# Redesigning a minibinder interface on an archaeal nascent polypeptide-associated complex protein

The target is the nascent polypeptide-associated complex protein from Archaea, possibly one domain of it. Its relatives bind new protein chains as they leave the ribosome. The structures and outcomes below are all computed; none is an experimental finding.

Target sequence: MIFMMDPRQMEKMMRQMGIKTKQIESSLVTIETSDGKILIAEPQVTEVDMQGQKTYQIAGSVKFEAGISEDDVKMVMEQANCSREQAMDALKQNKGDIAQAILSLQEQKKS

The starting design is a 72-residue minibinder.

Starting design: DDVTVINIFTIGGKTVIVIATLSKKDTNKTVRKDVKLDGEPPLVLDIFYVAEEDKDGKLRVQSLAVLRPADN

Structure prediction before any mutation:
């Protein structure tokens, strides 16, 4: 079966099948994964409704932000001599930058 | 230059996410996703993508999904 369609043919087929679409205004879509976050800024979000069954299409440019690993937390704890919660908070405040997290905690101790 | 398309489906109470990339050189794409539901025969989700460049040079993508039994 050949599926070489243009957008008009696809729109016509969807209409014949009773498929309705709705654009959803969104400034950001975030997908949280075990390894970090997938971010889509200014996405095109389409809700596709087929006889009450809703699905979603998200289109745009993807950016990945690395997550905070347990190894990173352990390194901050060792270098800054702090609790796990302090290390986690410092890493979050510094967007996963280990060096900045350590420096910020060391500055708090000297203040 | 590429556009990433993420389709989110709920099939038998299970969330199925399909990710595809289209470009100005690859404006028609078909993706097959196997779907396994407990206590049911295997299913296949076929997704057909069509992209067209708008007046601003931005890729606009439409998709159509078909759920079918898997071939034995």
């Amino acid at each position: 079966m050949i599926f070489m369609m243009d957008p008009r043919q696809m729109e016509k087929m969807m209409r014949q099948m009773g498929i309705k679409t709705k654009q959803i205004e969104s400034s950001l879509v975030t997908i949280e994964t075990s390894d970090g976050k997938i971010l889509i800024a200014e996405p095109q979000v389409t809700e596709v409704d087929m006889q009450g069954q809703k699905t979603y299409q998200i289109a745009g440019s993807v950016k990945f932000e690395a997550g905070i690993s347990e190894d990173d937390v352990k390194m901050v704890m060792e270098q800054a001599n702090c609790s796990r919660e302090q290390a986690m908070d410092a890493l979050k405040q510094n967007k996963g930058d280990i060096a900045q997290a350590i420096l910020s905690l060391q500055e708090q101790k000297k203040s | 230059d590429d556009v990433t398309v993420i389709n989110i489906f709920t099939i038998g109470g299970k969330t199925v996410i399909v990710i595809a990339t289209l470009s100005k050189k690859d404006t028609n794409k078909t993706v097959r996703k196997d779907v396994k539901l407990d206590g049911e025969p295997p299913l296949v989700l076929d997704i057909f993508y069509v992209a067209e460049e708008d007046k601003d040079g931005k890729l606009r993508v439409q998709s159509l999904a078909v759920l079918r039994p898997a071939d034995n």

In the model, the binder's first strand runs along a target strand. Binder Thr4, Ile6 and Ile8 pair through their backbones with target Gly60, Ile58 and Tyr56, while Val3, Val5 and Phe9 add side-chain contacts nearby. The binder's fourth and fifth strands cover a greasier area. There, Val50 sits against target Met5, Asp6, Pro7 and Met10, and Leu64 lies against Met10, Met13 and Met17. From strand 3, Asn28 touches target Met4 and its side chain hydrogen-bonds to the backbone of Met5. Arg60 and Gln62, both on strand 5, make only marginal contacts.

Each variant below is built on the working design, meaning the best one so far.

## 1. V50T

For the V50T variant, the predicted binding affinity declines, so the starting design remains the working design. Thr50 keeps its contacts with target Met5, Pro7 and Met10 but loses Asp6. Elsewhere, binder Asn28 gives up both Met4 and its hydrogen bond to Met5, and Leu64 no longer reaches Met17. A likely reason is that threonine is more polar than valine and suits this methionine-rich surface less well on its own.

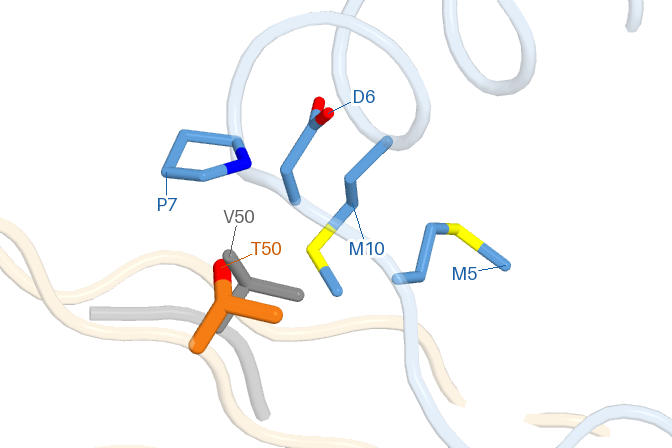
Close-up of V50T with target residues Met5, Asp6, Pro7 and Met10 in blue; the old side chain is gray and the new one orange. The close-ups each come from a single predicted structure, whose polar contacts are dashed; the text counts only contacts that most of the models share.

## 2. V50T/R60Y/Q62M

The second variant repeats V50T and adds two mutations on strand 5, R60Y and Q62M. Versus the working design, V50T/R60Y/Q62M is predicted to bind better, and all three mutations are carried forward.

Thr50 now hydrogen-bonds through its side chain to the backbone of target Met5 and keeps all of valine's packing. Tyr60 rests on target Pro7, Arg8 and Gln44, where Arg60 had grazed only Gln44. Met62 settles against Pro7, Met10, Met14 and Thr46. There are losses too: Asn28 drops its bond to Met5, and Leu64 drops Met13 and Met17. Since V50T alone scored worse, the gain probably depends on the strand 5 mutations, though their shares cannot be separated.

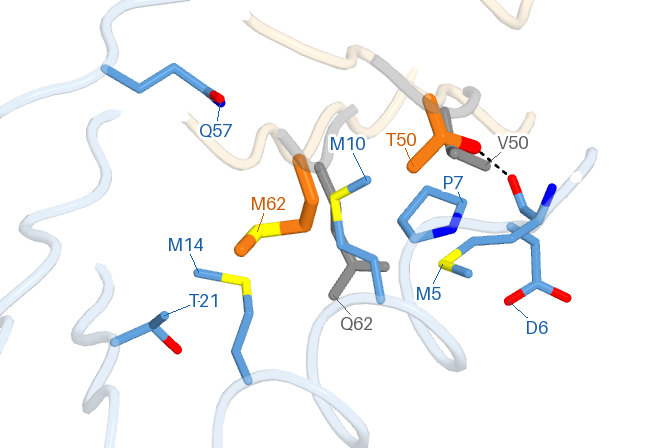
Close-up of Q62M and V50T with target residues Met5, Asp6, Pro7, Met10, Met14, Thr21 and Gln57.

## 3. V5I/I8R/F9Y

This variant changes three residues of strand 1. The V5I/I8R/F9Y variant's predicted grip on the target is far looser than before, and the working design stands.

Before the change, binder Val5 packs on target Gln57 and Ala59, Ile8 pairs with the backbone of Tyr56, and Phe9 touches Thr55. Afterwards the model no longer settles on a credible binding arrangement. The charge that arginine brings to position 8 may be the hardest change to absorb, but the three were never tested apart.

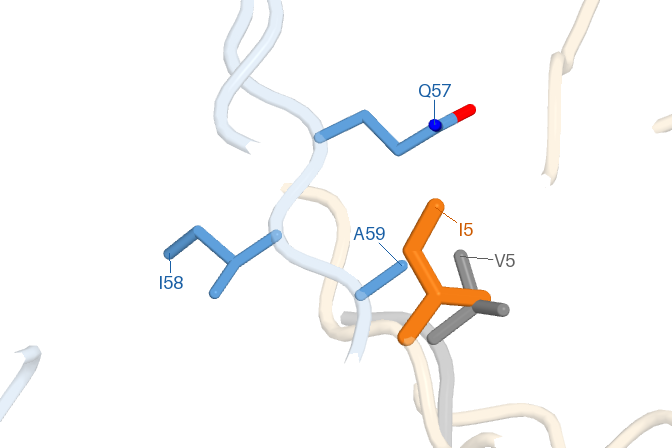
Close-up of V5I, laid onto the earlier design's pose, with target residues Gln57, Ile58 and Ala59.

## 4. T50S/A51P/L59F

Here two neighbors on strand 4 change along with one residue on strand 5. Predicted binding strength for the T50S/A51P/L59F variant seems far lower than for the working design, which is kept.

Thr50 had been bonded to the backbone of target Met5 and packed around Met5, Asp6, Pro7 and Met10. Ala51 and Leu59 were peripheral, close to Pro7 and Gln44 respectively. None of these contacts can be placed reliably in the variant. Proline is a plausible culprit, because it lacks the backbone N-H that strands use for pairing.

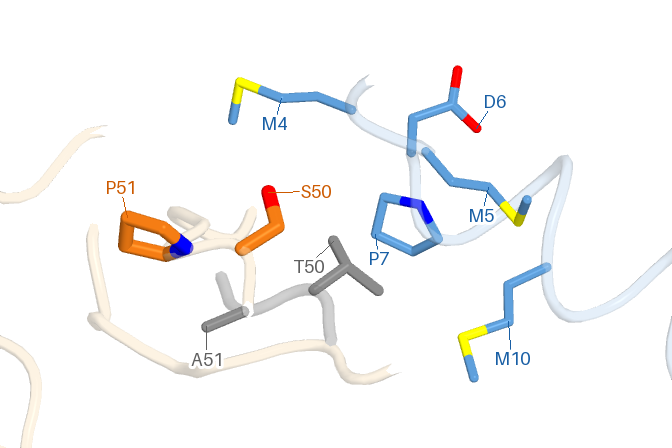
Close-up of T50S and A51P with target residues Met4, Met5, Asp6, Pro7 and Met10.

## 5. V5Y

This is a single mutation in the middle of strand 1. For the V5Y variant, the predicted binding affinity declines sharply, and Val5 is retained.

Val5 is a compact side chain lying on target Gln57 and Ala59. With tyrosine there, the predicted complex loses its definition. Because nothing else changes, the loss belongs to this mutation; the ring is probably too large for the space beside the paired strands.

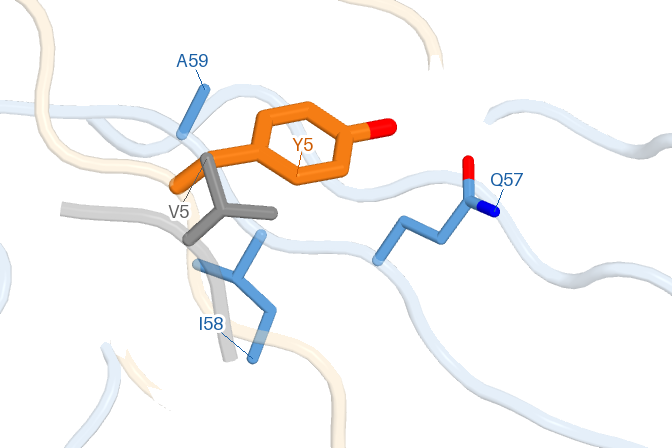
Close-up of V5Y with target residues Gln57, Ile58 and Ala59.

## 6. N7K/F48Q/E52Y

Three scattered positions change here, one on strand 1 and two on strand 4. Versus the working design, N7K/F48Q/E52Y is predicted to bind far worse, and it is set aside.

In the working design, Asn7 packs on target Gln57 and Phe48 on Ile2. Glu52 touches Pro7 but also sits near Asp6, which carries the same negative charge. Removing that clash of charges does not rescue the variant, whose docking is left unresolved. Swapping the greasy ring of Phe48 for polar glutamine may be part of the cost.

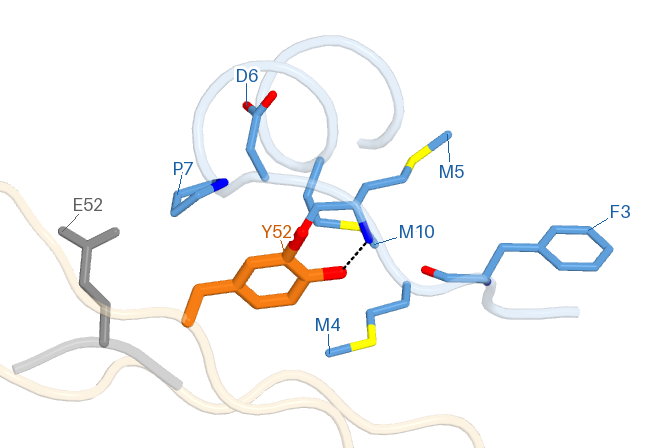
Close-up of E52Y with target residues Phe3, Met4, Met5, Asp6, Pro7 and Met10.

## 7. I6V/N28S/Y60R

This variant trims two side chains and returns position 60 to arginine. The I6V/N28S/Y60R variant's predicted grip on the target is looser than before, so the working design is unchanged.

The binding arrangement survives. Val6 keeps its backbone pairing with target Ile58 and packs on Ile40 and Ile58. Ser28 hardly reaches Met4. Arg60 forms a salt bridge with Glu11 but gives up tyrosine's contacts with Pro7, Arg8 and Gln44, and nearby Lys58 and Val61 lose hydrogen bonds to Glu42 and Gln44. One reading is that the new salt bridge does not repay the lost tyrosine packing.

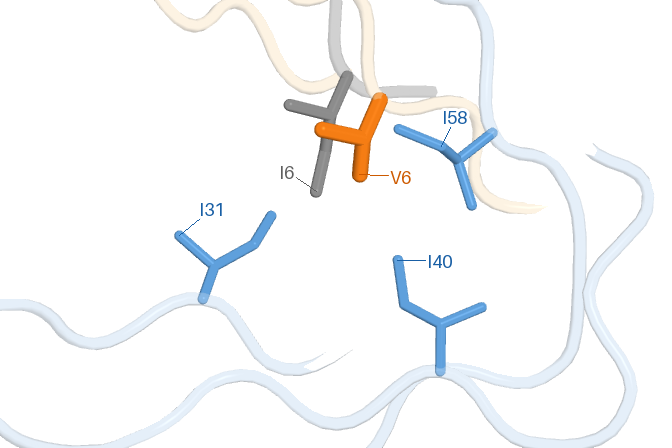
Close-up of I6V with target residues Ile31, Ile40 and Ile58.

## 8. I6E/N7H/Y60F

Two adjacent strand 1 residues change, and Tyr60 loses its hydroxyl. Predicted binding strength for the I6E/N7H/Y60F variant seems far lower than for the working design, which carries on.

Ile6 had paired with target Ile58, Asn7 had packed on Gln57, and Tyr60 had covered Pro7, Arg8 and Gln44. The model finds no dependable replacement for these contacts. Glutamate's negative charge is a poor match for the isoleucines around position 6, which may explain much of the loss.

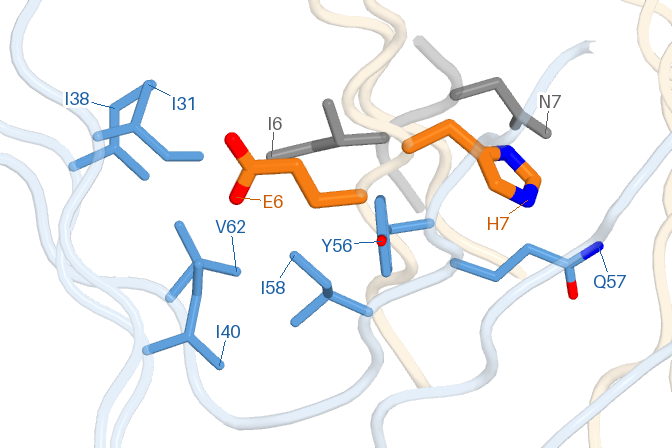
Close-up of I6E and N7H with target residues Ile31, Ile38, Ile40, Tyr56, Gln57, Ile58 and Val62.

## 9. V5R/T50E/A51G

This variant places a charge on each of two strands and a glycine on strand 4. For the V5R/T50E/A51G variant, the predicted binding affinity declines steeply, and none of the three is adopted.

Val5 had packed on target Gln57 and Ala59, and Thr50 had combined its bond to Met5 with packing on Asp6, Pro7 and Met10. Neither set of contacts is recovered with any certainty. Glu50 would bring a negative charge close to target Asp6, a probable source of repulsion.

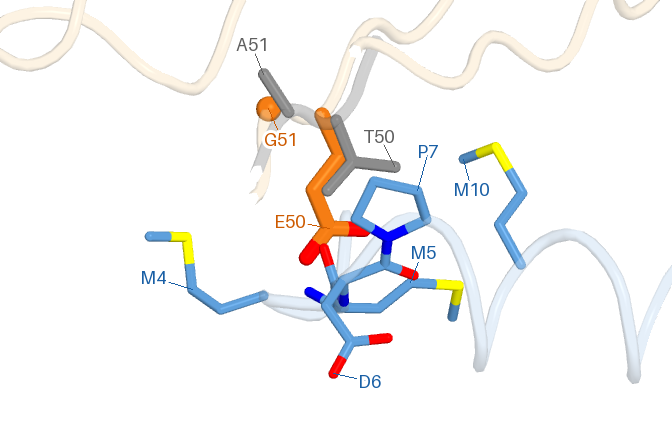
Close-up of T50E and A51G, laid onto the earlier design's pose, with target residues Met4, Met5, Asp6, Pro7 and Met10.

## 10. L64F

A single mutation enlarges a greasy side chain on strand 5. Versus the working design, L64F is predicted to bind better, and Phe64 is carried forward.

Leu64 had touched target Met10 and Met14. Phe64 reaches Met10, Met13, Met14, Met17 and Ile19. Binder Ile6 also gains contact with Ile31, while Tyr60 lets go of Arg8. As the only mutation, L64F earns the credit, most simply because a larger aromatic side chain covers more of this greasy surface.

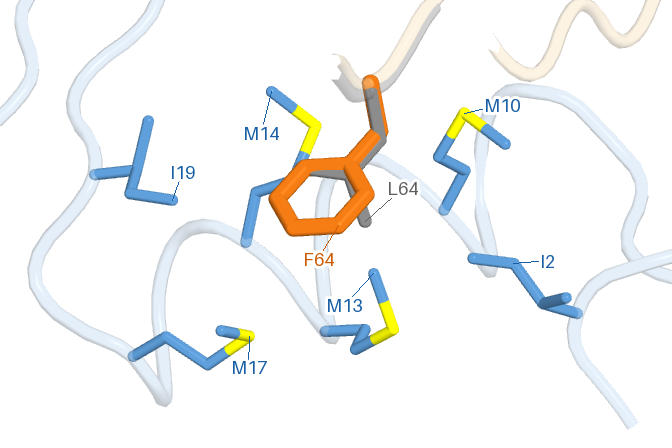
Close-up of L64F with target residues Ile2, Met10, Met13, Met14, Met17 and Ile19.

## 11. I8M/F48V/T50H

One strand 1 residue and two strand 4 residues change together. The I8M/F48V/T50H variant's predicted grip on the target is much looser than before, and the working design stays in place.

Ile8 had paired with target Tyr56 and packed on Ile58, Phe48 had covered Ile2 and Phe3, and Thr50 had held Met5. The variant gives no firm picture of how it would sit. Valine is much smaller than phenylalanine, so lost coverage at position 48 may contribute.

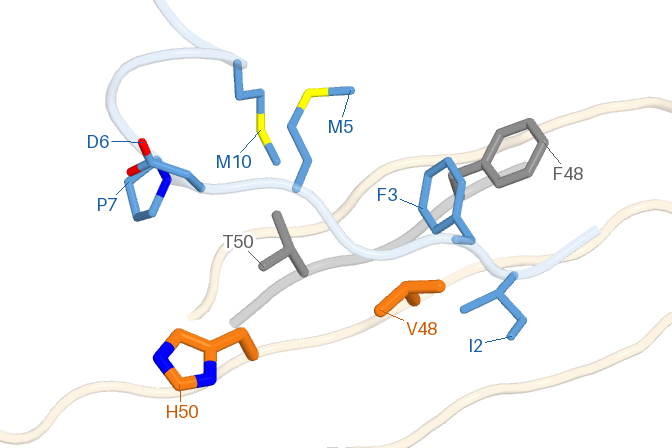
Close-up of T50H and F48V with target residues Ile2, Phe3, Met5, Asp6, Pro7 and Met10.

## 12. T50A/M62R/F64L

This variant alters three contact residues, returning position 64 to leucine. Predicted binding strength for the T50A/M62R/F64L variant seems far lower than for the working design, which is retained.

Ala50 cannot make threonine's side-chain bond to target Met5. Met62 had packed on Pro7, Met10, Glu11, Met14 and Thr46, and Phe64 had spanned the neighboring methionines. No reliable binding mode remains. Leu64 was tolerated earlier, so the other two mutations probably matter more, perhaps because arginine puts a charge among methionines.

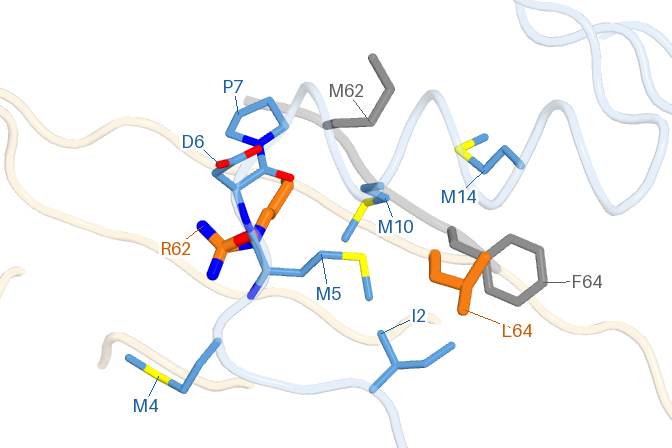
Close-up of M62R and F64L with target residues Ile2, Met4, Met5, Asp6, Pro7, Met10 and Met14.

## 13. T50W

Here position 50 changes alone. For the T50W variant, the predicted binding affinity falls dramatically, and Thr50 stays.

Thr50 pairs a bond to the backbone of target Met5 with packing on Asp6, Pro7 and Met10. The model cannot confidently seat the binder once tryptophan replaces it. The single mutation accounts for the loss, and sheer bulk is the likeliest reason.

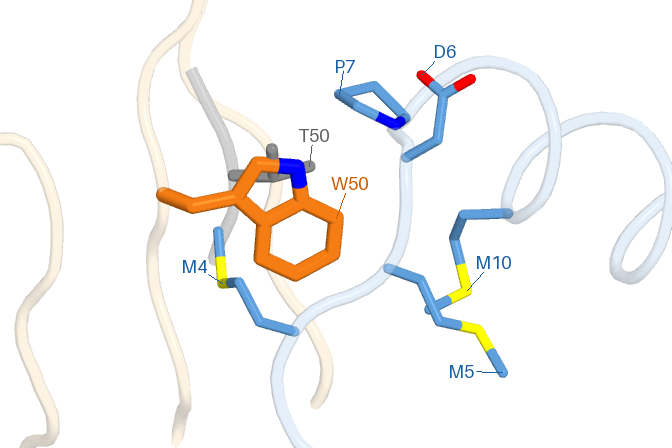
Close-up of T50W with target residues Met4, Met5, Asp6, Pro7 and Met10.

## 14. T4F/F48Y/S63W

Three aromatic residues arrive at once, on strands 1, 4 and 5. Versus the working design, T4F/F48Y/S63W is predicted to bind far worse, and it goes no further.

Thr4 had paired with target Gly60 and packed on Val62, Phe48 had covered Ile2 and Phe3, and Ser63 had bonded to Gln57 through both backbone and side chain. The prediction leaves all three without a trustworthy position. Replacing small Thr4 and Ser63 with large rings may crowd the interface.

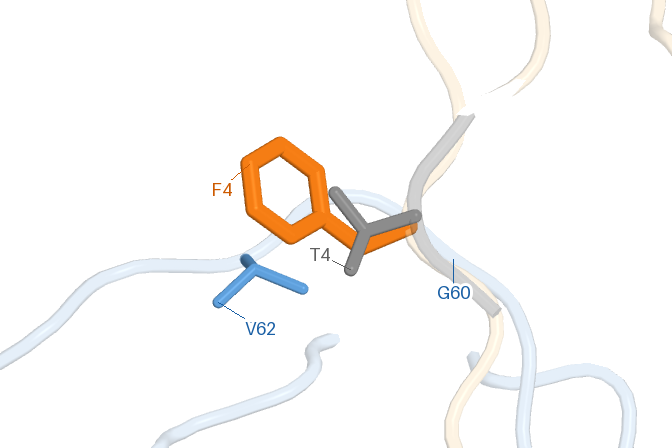
Close-up of T4F with target residues Gly60 and Val62.

## 15. V3T/A20N/N28H

Three polar residues enter, on strands 1, 2 and 3. The V3T/A20N/N28H variant's predicted grip on the target is tighter than before, and all three mutations are carried forward.

Thr3 preserves valine's contacts with target Ala59 and Gly60. Position 20 has no steady target contact before or after. His28 packs on Met4 and hydrogen-bonds through its side chain to the backbone of Met5, where Asn28 had only brushed both. Binder Val5, Ile6 and Ile8 each lose a packing contact. His28 shows the clearest local gain, but the three mutations were not tested separately.

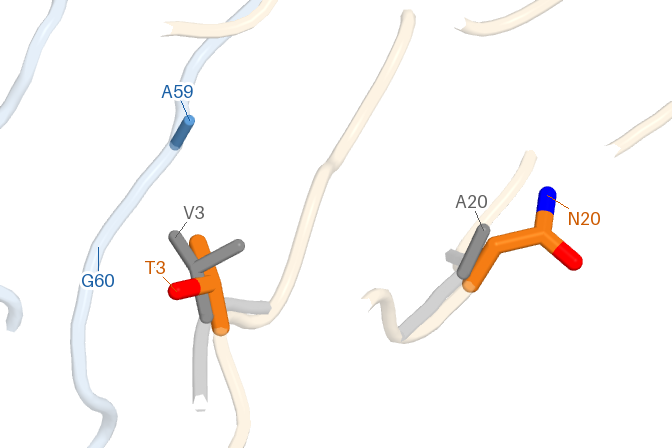
Close-up of V3T and A20N with target residues Ala59 and Gly60.

## 16. T50K/Y60N/F64W

Three established contact residues change here. Predicted binding strength for the T50K/Y60N/F64W variant seems far lower than for the working design, which is unchanged.

Thr50 had held target Met5, Tyr60 had packed on Pro7, Gln23 and Gln44 with a hydrogen bond to Gln23, and Phe64 had covered Ile2, Ile19 and four methionines. The variant yields no convincing complex. Asparagine lacks tyrosine's ring, which may cost contact at position 60, though the contributions cannot be divided.

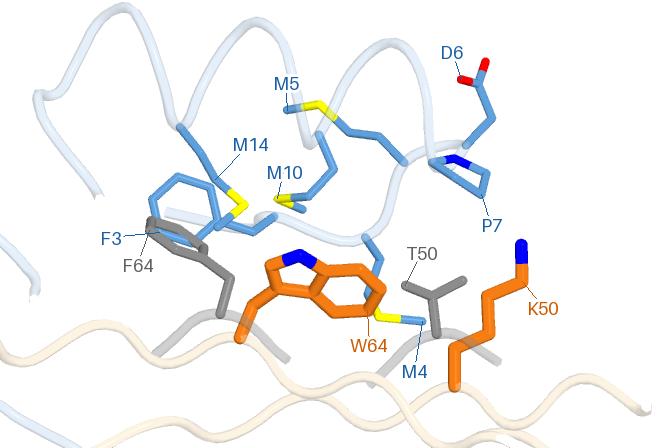
Close-up of F64W and T50K with target residues Phe3, Met4, Met5, Asp6, Pro7, Met10 and Met14.

## The final design

The best design overall is the V3T/A20N/N28H variant, which also carries V50T, R60Y, Q62M and L64F. It is predicted to bind far better than the starting design.

Final design: DDTTVINIFTIGGKTVIVINTLSKKDTHKTVRKDVKLDGEPPLVLDIFYTAEEDKDGKLYVMSFAVLRPADN

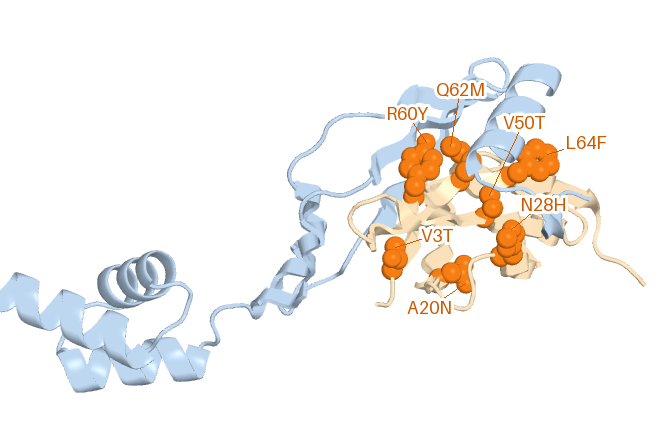
The whole final complex, target pale blue and binder pale orange, with the side chains that differ from the start as orange spheres.

## What this target wants from a binder

The predictions favor a first strand that pairs with target residues Tyr56 to Gly60 and carries modest side chains. Val5 is the clearest case: tyrosine fails there alone, and isoleucine and arginine fail in combinations. At position 6, valine keeps the pairing, while glutamate appears only in a failed group.

Against the target's methionines, the predictions favor greasy side chains. Phe64 has the firmest support, having beaten leucine alone; tryptophan was tried only in a failed group. Met62 and Tyr60 look favorable, but they arrived together. Phe48 is worth keeping, since glutamine, valine and tyrosine all appear in losing variants, though never alone.

Position 50 is sensitive to its surroundings. Threonine works alongside Tyr60 and Met62 but not in the starting design. Tryptophan is clearly disfavored, and serine, glutamate, histidine, alanine and lysine all sit in failed combinations. At position 28, a side chain that bonds to the backbone of Met5 looks useful, with histidine the best candidate so far.

The things to avoid are bulk at positions 5 and 50 and, more tentatively, charge among the methionines or beside the paired strands. Glu52, near target Asp6, remains an open question, because its only replacement came with two other mutations.